User: The helix-turn-helix domain of a molybdenum-binding protein from Desulfovibrionaceae poses a mixed chemical problem: small or greasy side chains such as Pro24, Ala28, Ala45 and Leu46 lie close to charged ones such as Lys31, Glu35, Glu93 and Glu97. How does a nanobody satisfy both? The binder here has 117 residues, and both chains are numbered sequentially from their first residue.
Target sequence: MKQERFKLRLKLWIDADGENAFGPGSAALLKGVEETGSLAGAARALGMSYRAAWGRVRKIEARLGEAVLRKRGGNKAGYELTARGHAMLVAYEALFEEMDTLAQARFQELFASPESAGRVRDE
Starting nanobody: QVQLVESGGGLVQAGDSLRLSCAASGRTFFALRMGWFRQAPGKERERVASIIRFWFNPDYADSVKGRFTISRDNAKRTLYLQMNTLKPEDTAVYYCAANWGGKYEYWGQGTQVTVSS

Predicted structure:
């Protein structure tokens, strides 16, 4: 296999009652809100319109049955994650990183040597 | 403290390949978006490639699409730029950067790439 020609991509998403509830786009959007303090900032970071970002938030909340964003308290502008939104993001981050690390390692093992699925000792 | 350190630059000939590495320390590796930028003499710094955590649709400048590939190694906390089919026009100082808080706030010191004919 030509070096650098083939790359493994992993996509993970979680269904609720047969519907996509939380996946890569949802995680990235919530992370963007955490980092920027606003949905507009998150949308800009992801290359999506504010309307599209809001639509995705509404889908997440509908599937979870509870809010994942709330307005910042007091006179502050912008949005912050709810406790539920934060918990979902943290759990997804951990799951994605663990599975991606495993998948990348197995990809290198299974596709790096045409003679073998396992490691070849170099002497 | 320096939190991003580039390496892997050098002098190569047109058509050659190079892989740049960016070692990240602290929280910079976990920024939502990280990227590679370059600056040629007398020119403004330009975005070369960027990648979002979890999202596998990296964004590339038109001039490098199909030739350059951005990637991450989570175990090594390292961002890579694989540069294939290098051209003299790719000659520049290449910078690793992390977008934290909506801006690219963290930058490496840069690594020189020089592509001769």
């Amino acid at each position: 296999m030509k070096q650098e020609r083939f790359k493994l991509r992993l996509k993970l998403w979680i269904d609720a009652d047969g519907e996509n509830a939380f996946g890569p786009g949802s995680a990235a959007l919530l992370k963007g809100v955490e980092e920027t303090g606003s949905l507009a900032g998150a949308a800009r970071a992801l290359g999506m319109s504010y309307r599209a970002a809001w639509g995705r938030v509404r889908k997440i909340e509908a599937r979870l049955g509870e809010a994942v964003l709330r307005k910042r308290g007091g006179n502050k502008a912008g949005y912050e994650l709810t406790a539920r939104g934060h918990a979902m993001l943290v759990a997804y981050e951990a799951l994605f990183e663990e599975m991606d690390t495993l998948a990348q390692a197995r990809f290198q093992e299974l596709f790096a040597s045409p003679e073998s699925a396992g490691r070849v000792r170099d002497e | 403290q320096v939190q991003l350190v580039e390496s892997g630059g050098g002098l190569v000939q047109a058509g050659d390949s190079l892989r740049l590495s960016c070692a990240a320390s602290g929280r910079t590796f976990f920024a939502l978006r990280m990227g590679w930028f370059r600056q040629a003499p007398g020119k403004e710094r330009e975005r070369v490639a960027s990648i979002i955590r979890f999202w596998f649709n990296p964004d590339y400048a038109d001039s490098v699409k199909g030739r350059f590939t951005i990637s991450r190694d989570n175990a090594k906390r390292t961002l890579y730029l694989q540069m294939n089919t290098l051209k003299p026009e790719d000659t520049a100082v290449y910078y690793c950067a992390a977008n934290w808080g909506g801006k690219y706030e963290y930058w490496g010191q840069g690594t020189q790439v020089t592509v001769s004919s």

Model: By testing mutations one candidate at a time against the incumbent, the best design so far. Every structure and every outcome here is computed by a prediction model; none has been checked at the bench.

User: Start with Arg53Ile, in the second binding loop, CDR2. What does it do?

Model: It is predicted to impair binding, so the starting design remains the incumbent. The change swaps a long, positively charged side chain for a compact greasy one. Neither version is modelled in a dependable position on the target, so there are no contacts to explain the drop.

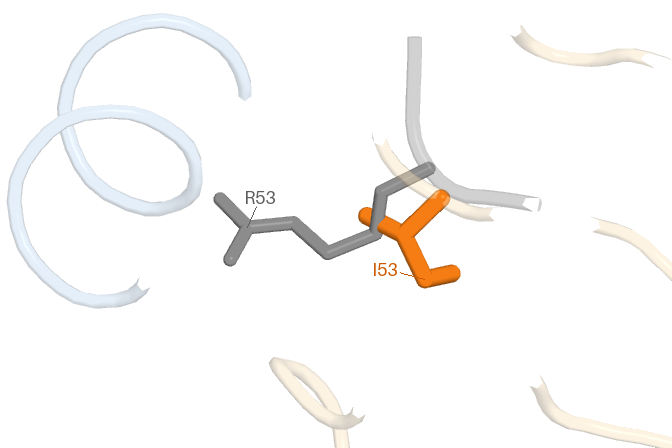
Arg53Ile, with the old side chain in gray and the new one in orange; no target residue (these would be blue) is close enough to be drawn. The close-ups each come from a single predicted structure, whose polar contacts are dashed; the text follows the consensus of the predictions, so the two can differ.

User: Next, a double candidate: Ala31Val in CDR1 plus Gly101Ser in CDR3.

Model: This pair scores below the incumbent and is not kept. Valine is a bulkier greasy residue than alanine, and serine gives glycine's bare position a small polar side chain. The placement on the target is still unreliable before and after, so the contacts offer no reason, and the two mutations can't be judged separately.

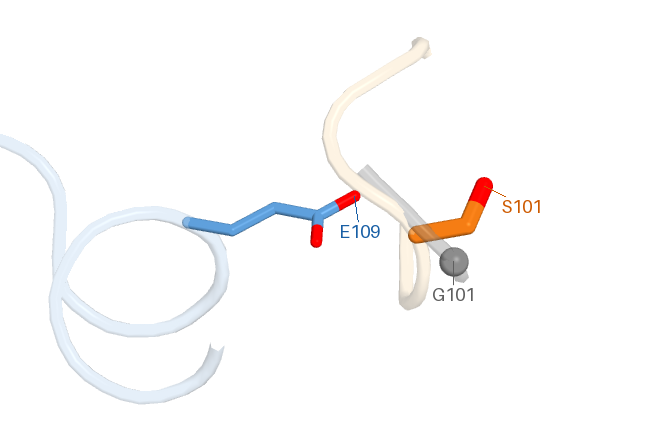
Gly101Ser from the double candidate, shown with target residue Glu109.

User: What about Asn99Asp, also in CDR3?

Model: Computed binding stays about level, and the incumbent is unchanged. Asparagine and aspartate are nearly the same size, but aspartate is negatively charged. Asp99 is modelled just grazing the target's Glu35, which is negative too, so there is little reason to expect a gain from that contact.

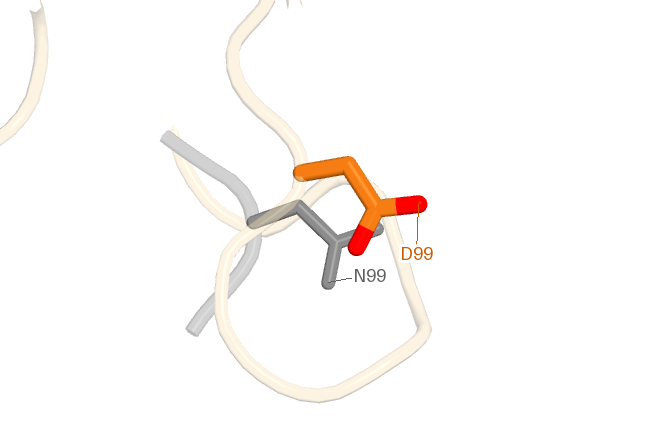
Asn99Asp in CDR3, with no target residue close enough to be drawn.

User: Now Trp55Leu in CDR2, a large aromatic side chain traded for a smaller greasy one.

Model: This candidate scores far above the incumbent and replaces it. Trp55 had no dependable contacts, whereas Leu55 is modelled against the target's Pro24 and Ala28. A likely reason is size: leucine is greasy enough for these small residues without tryptophan's bulk. From here on, Leu55 is part of the incumbent.

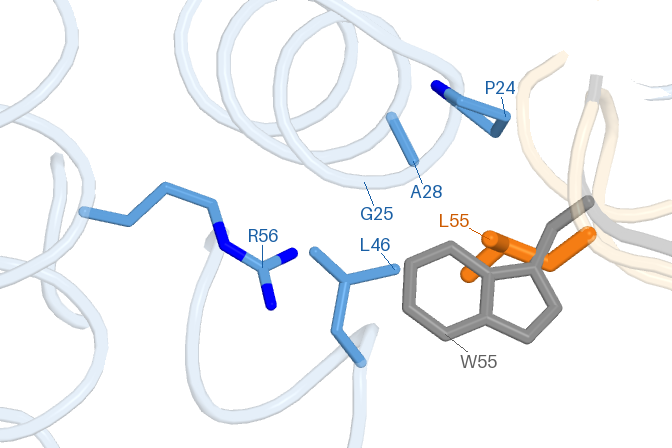
Trp55Leu beside target residues Pro24, Gly25, Ala28, Leu46 and Arg56.

User: With Leu55 in place, try Ile52Val, a slight trim within CDR2.

Model: The predicted effect is close to nil, so Ile52 stays. Isoleucine lies against the target's Leu46; valine, slightly smaller, only brushes it. Both are greasy, which probably explains why so little changes.

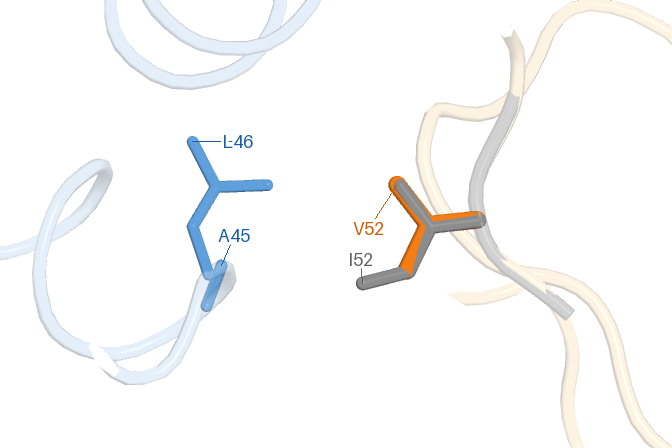
Ile52Val near target residues Ala45 and Leu46.

User: Then another pair: Arg53Tyr in CDR2 plus Gly101His in CDR3.

Model: Computed binding goes down, and neither mutation is kept. In the incumbent, Arg53 lies against the target's Glu93 and forms salt bridges with Glu93 and Glu97, despite having the like-charged Lys31 nearby. Tyr53 still rests on Lys31 and Glu93 but, being uncharged, can't form those salt bridges. That loss may matter, though the pair doesn't isolate it. Residue 101 touches Glu35 and Thr36 only lightly, as glycine or as histidine.

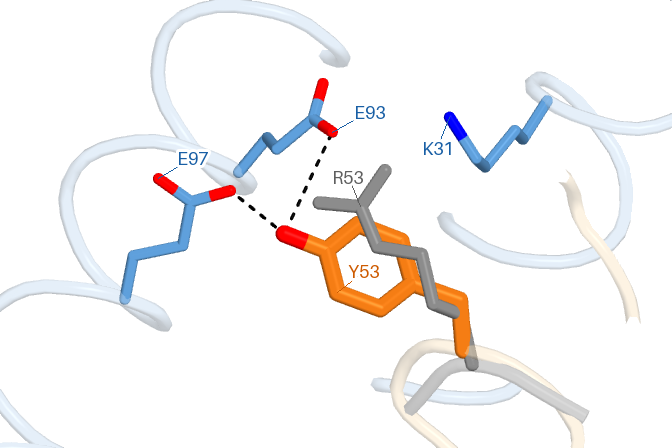
Arg53Tyr from the double candidate, with target residues Lys31, Glu93 and Glu97.

User: And Arg53Trp, alone this time?

Model: It scores far below the incumbent, so Arg53 stays. Trp53 has no dependable modelled contact with the target, and the salt bridges to Glu93 and Glu97 disappear. The inference is that an uncharged ring, however large, doesn't make up for arginine's positive charge beside these acids.

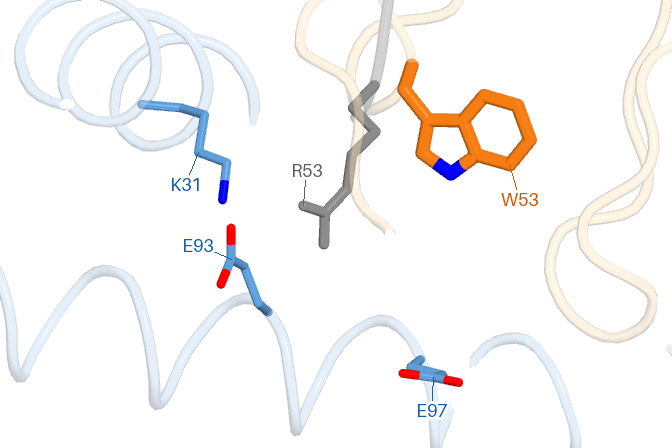
Arg53Trp with target residues Lys31, Glu93 and Glu97.

User: Back to position 55: does Leu55Thr change anything?

Model: Very little; the two score about the same, and Leu55 is retained. Threonine still sits against the target's Pro24 but gives up Ala28. Meanwhile the binder's Phe56 gains a contact with the target's Phe96, which may offset that loss.

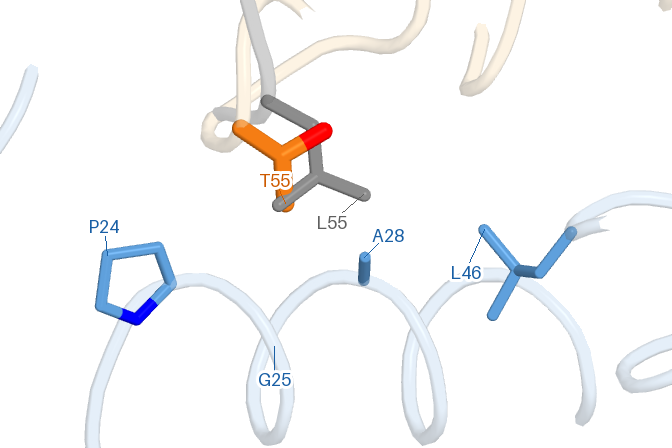
Leu55Thr near target residues Pro24, Gly25, Ala28 and Leu46.

User: Consider Phe30Ser in CDR1, a big aromatic residue replaced by a small polar one.

Model: This mutation is predicted to improve binding, and Ser30 joins the incumbent. Phe30 makes only light contact with the target's Lys31, Glu35 and Glu97, so there is little to lose. With serine there, the backbone of residue 30 hydrogen-bonds to Lys31. Nearby, Arg33 now rests against Ala45 instead of hydrogen-bonding to its backbone, Asn99 settles on Glu35, and Lys103 pairs with Glu35 backbone to backbone. A plausible reason is that a small polar residue suits this charged surroundings better than a greasy ring.

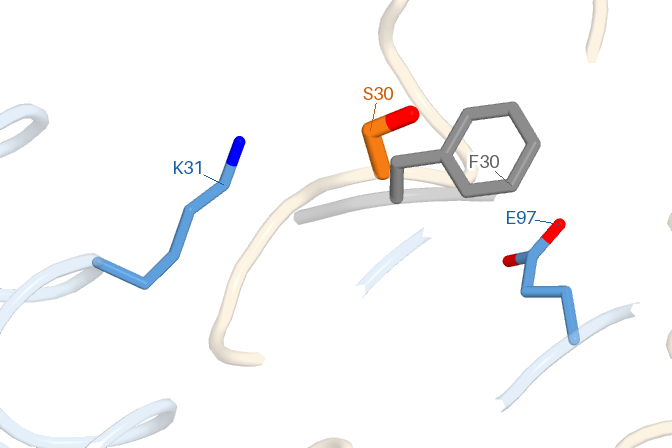
Phe30Ser with target residues Lys31 and Glu97.

User: On that new incumbent, what about Arg53Thr?

Model: The predicted effect is negative, and Arg53 stays again. Thr53 merely grazes the target's Ala28, losing the salt bridges to Glu93 and Glu97. Threonine is short and uncharged, so it can't replace them. CDR3 shifts too: Trp100 moves onto Glu35, while Asn99 and Lys103 lose their contacts with that residue.

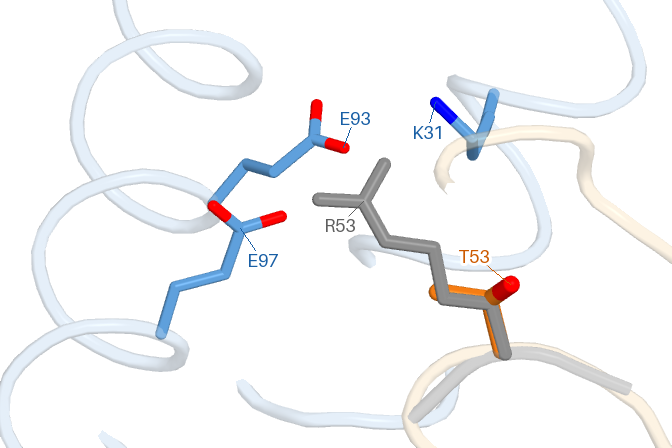
Arg53Thr with target residues Lys31, Glu93 and Glu97.

User: Pro58Thr, near the end of CDR2?

Model: It scores level with the incumbent and isn't adopted. Neither proline nor threonine has a steady contact with the target here, which fits the flat result. Some contacts elsewhere are rearranged: Ala75 gains one with the target's Thr101, while Asn99 and Lys103 lose theirs with Glu35.

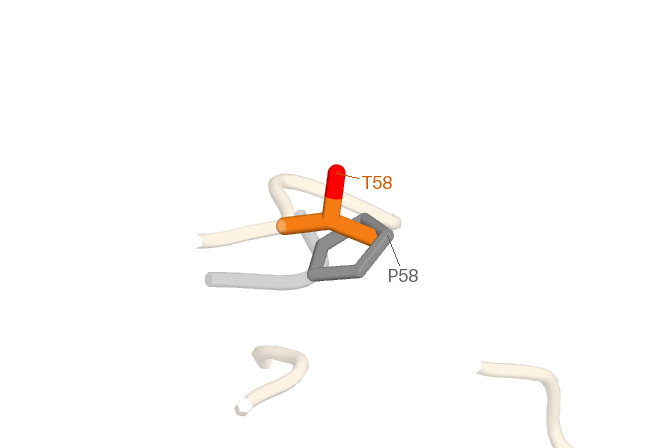
Pro58Thr, with no target residue close enough to be drawn.

User: Now Arg33Leu in CDR1 plus Phe54His in CDR2.

Model: Computed binding goes down sharply, and the incumbent keeps both Arg33 and Phe54. Before the change, Arg33 lies against the target's Ala45, and Phe54 covers a broad patch: Pro24, Ala27, Ala28, Tyr92, Glu93 and Phe96. Afterwards neither new side chain has a dependable placement. Histidine is more polar than phenylalanine, so it may suit that largely greasy patch poorly, but the pair leaves the blame undivided.

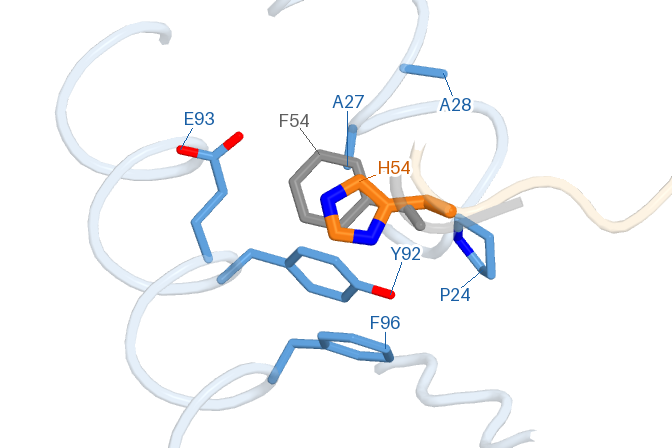
Phe54His from the double candidate, with target residues Pro24, Ala27, Ala28, Tyr92, Glu93 and Phe96.

User: A different pair in CDR1: Thr28Val plus Arg33Ile.

Model: Together they score above the incumbent, and both are carried forward. Residue 28 has no steady contact with the target before or after. Residue 33 lies against Ala45 either way, but isoleucine is uncharged and greasy, a natural partner for alanine. That is a possible reason, not a proven one, since the mutations arrive together. Trp100 also moves onto Glu35, as Asn99 and Lys103 let go of it.

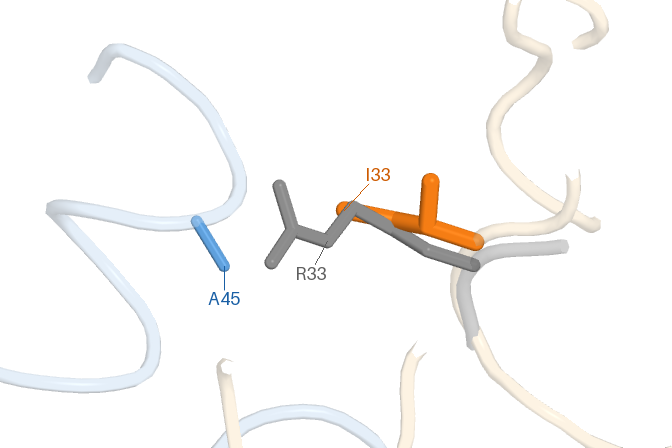
Arg33Ile from the double candidate, beside target residue Ala45.

User: Next, Ile52Asp in CDR2 plus Gly101Ser in CDR3.

Model: This candidate falls far below the incumbent, so Ile52 and Gly101 remain. Ile52 had rested on the target's Leu46, and the backbone of Gly101 had hydrogen-bonded to Glu35. Neither contact survives in a dependable form. A charged aspartate is a poor match for greasy Leu46, which may explain part of the drop; the share due to Gly101Ser is unknown.

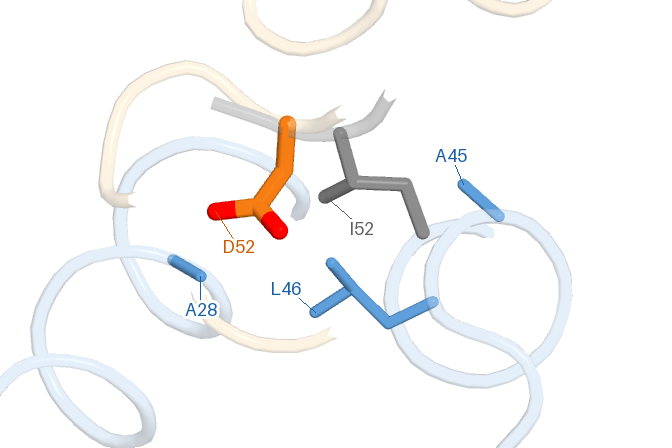
Ile52Asp from the double candidate, near target residues Ala28, Ala45 and Leu46.

User: Phe54Leu keeps position 54 greasy. How does it fare?

Model: It is predicted to impair binding severely, and Phe54 stays. Leu54 keeps Ala27 and Ala28 but loses Pro24, Tyr92, Glu93 and Phe96, and the neighboring Arg53 no longer rests against Glu93. Leucine is smaller and has no aromatic ring, so it probably can't cover the same patch.

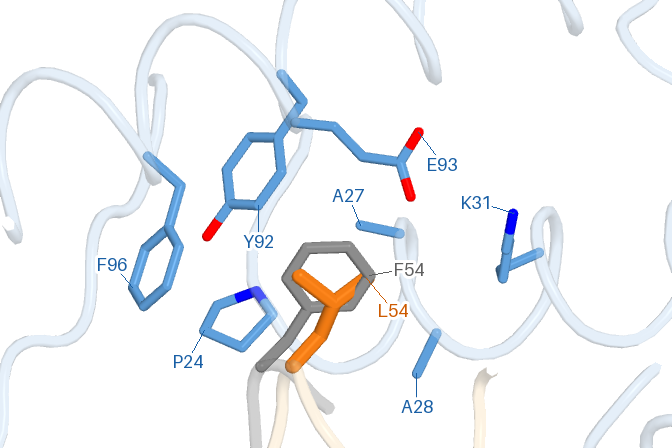
Phe54Leu with target residues Pro24, Ala27, Ala28, Lys31, Tyr92, Glu93 and Phe96.

User: And Glu105Ala in CDR3, which removes a negative charge?

Model: No real change is predicted, and the incumbent keeps Glu105. Neither side chain has a steady contact with the target, so removing the charge appears to matter little here.

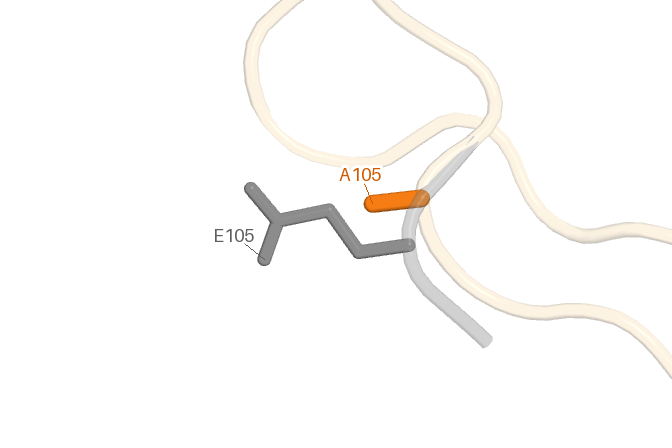
Glu105Ala, with no target residue close enough to be drawn.

User: What if Pro58Thr is retested, now that Val28 and Ile33 are present?

Model: It again comes out about even, and Pro58 is kept. Proline only skims the target's Arg9, and threonine loses even that, while Trp100 gains a contact with Lys31. With so little at stake at position 58, a flat result is unsurprising.

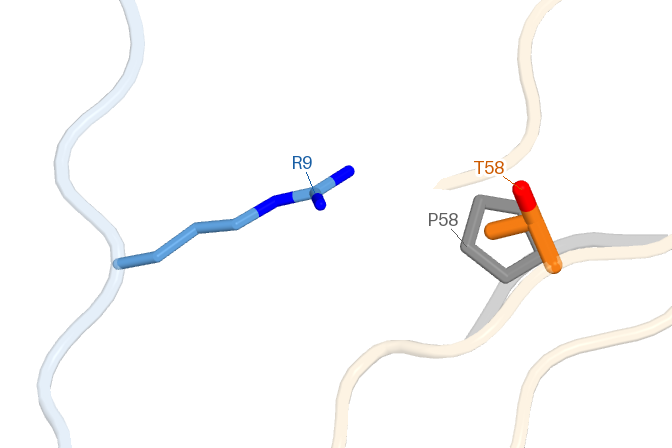
Pro58Thr near target residue Arg9.

User: Which design is best overall?

Model: The incumbent carrying Trp55Leu, Phe30Ser, Thr28Val and Arg33Ile. It scores far above the starting nanobody, though its modelled interface earns only moderate confidence.
Final nanobody: QVQLVESGGGLVQAGDSLRLSCAASGRVFSALIMGWFRQAPGKERERVASIIRFLFNPDYADSVKGRFTISRDNAKRTLYLQMNTLKPEDTAVYYCAANWGGKYEYWGQGTQVTVSS

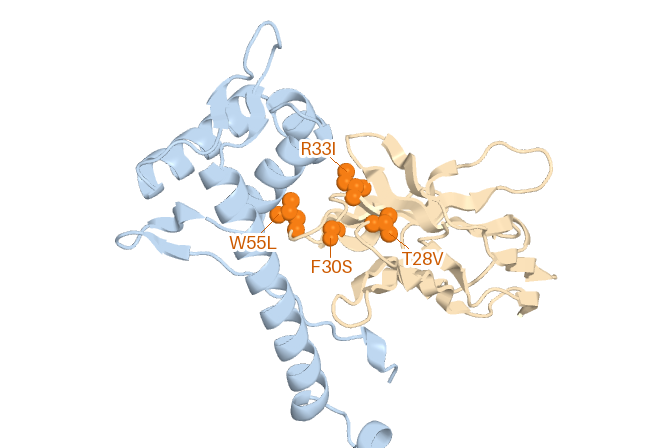
The whole final complex, with the target in pale blue, the binder in pale orange and the side chains that differ from the start as orange spheres.

User: So what does this target want from a binder?

Model: The predictions favor a CDR2 that combines grease with one positive charge. Position 54 wants phenylalanine, to cover the patch from Pro24 to Phe96; leucine falls far short, and histidine fails in a pair. Position 53 wants arginine for the acidic Glu93: every uncharged replacement scores lower, though tyrosine is tested only in a pair. Position 55 favors a side chain smaller than tryptophan, with leucine and threonine about equal. Position 52 accepts isoleucine or valine against Leu46, while aspartate looks risky, though it is tested only alongside Gly101Ser.

In CDR1, serine is favored over phenylalanine at position 30. Isoleucine at position 33 suits Ala45, but its benefit is tied to Thr28Val. Leu32 is never varied, yet it is modelled against Ala28, Lys31 and Leu46. In CDR3, glycine at 101 is the cautious choice: its backbone reaches Glu35, and every candidate that replaces it scores lower, always with a second mutation present. Positions 58 and 105 tolerate the changes tried. The things to avoid are losing the charge at 53, shrinking the ring at 54 and putting a charge against Leu46.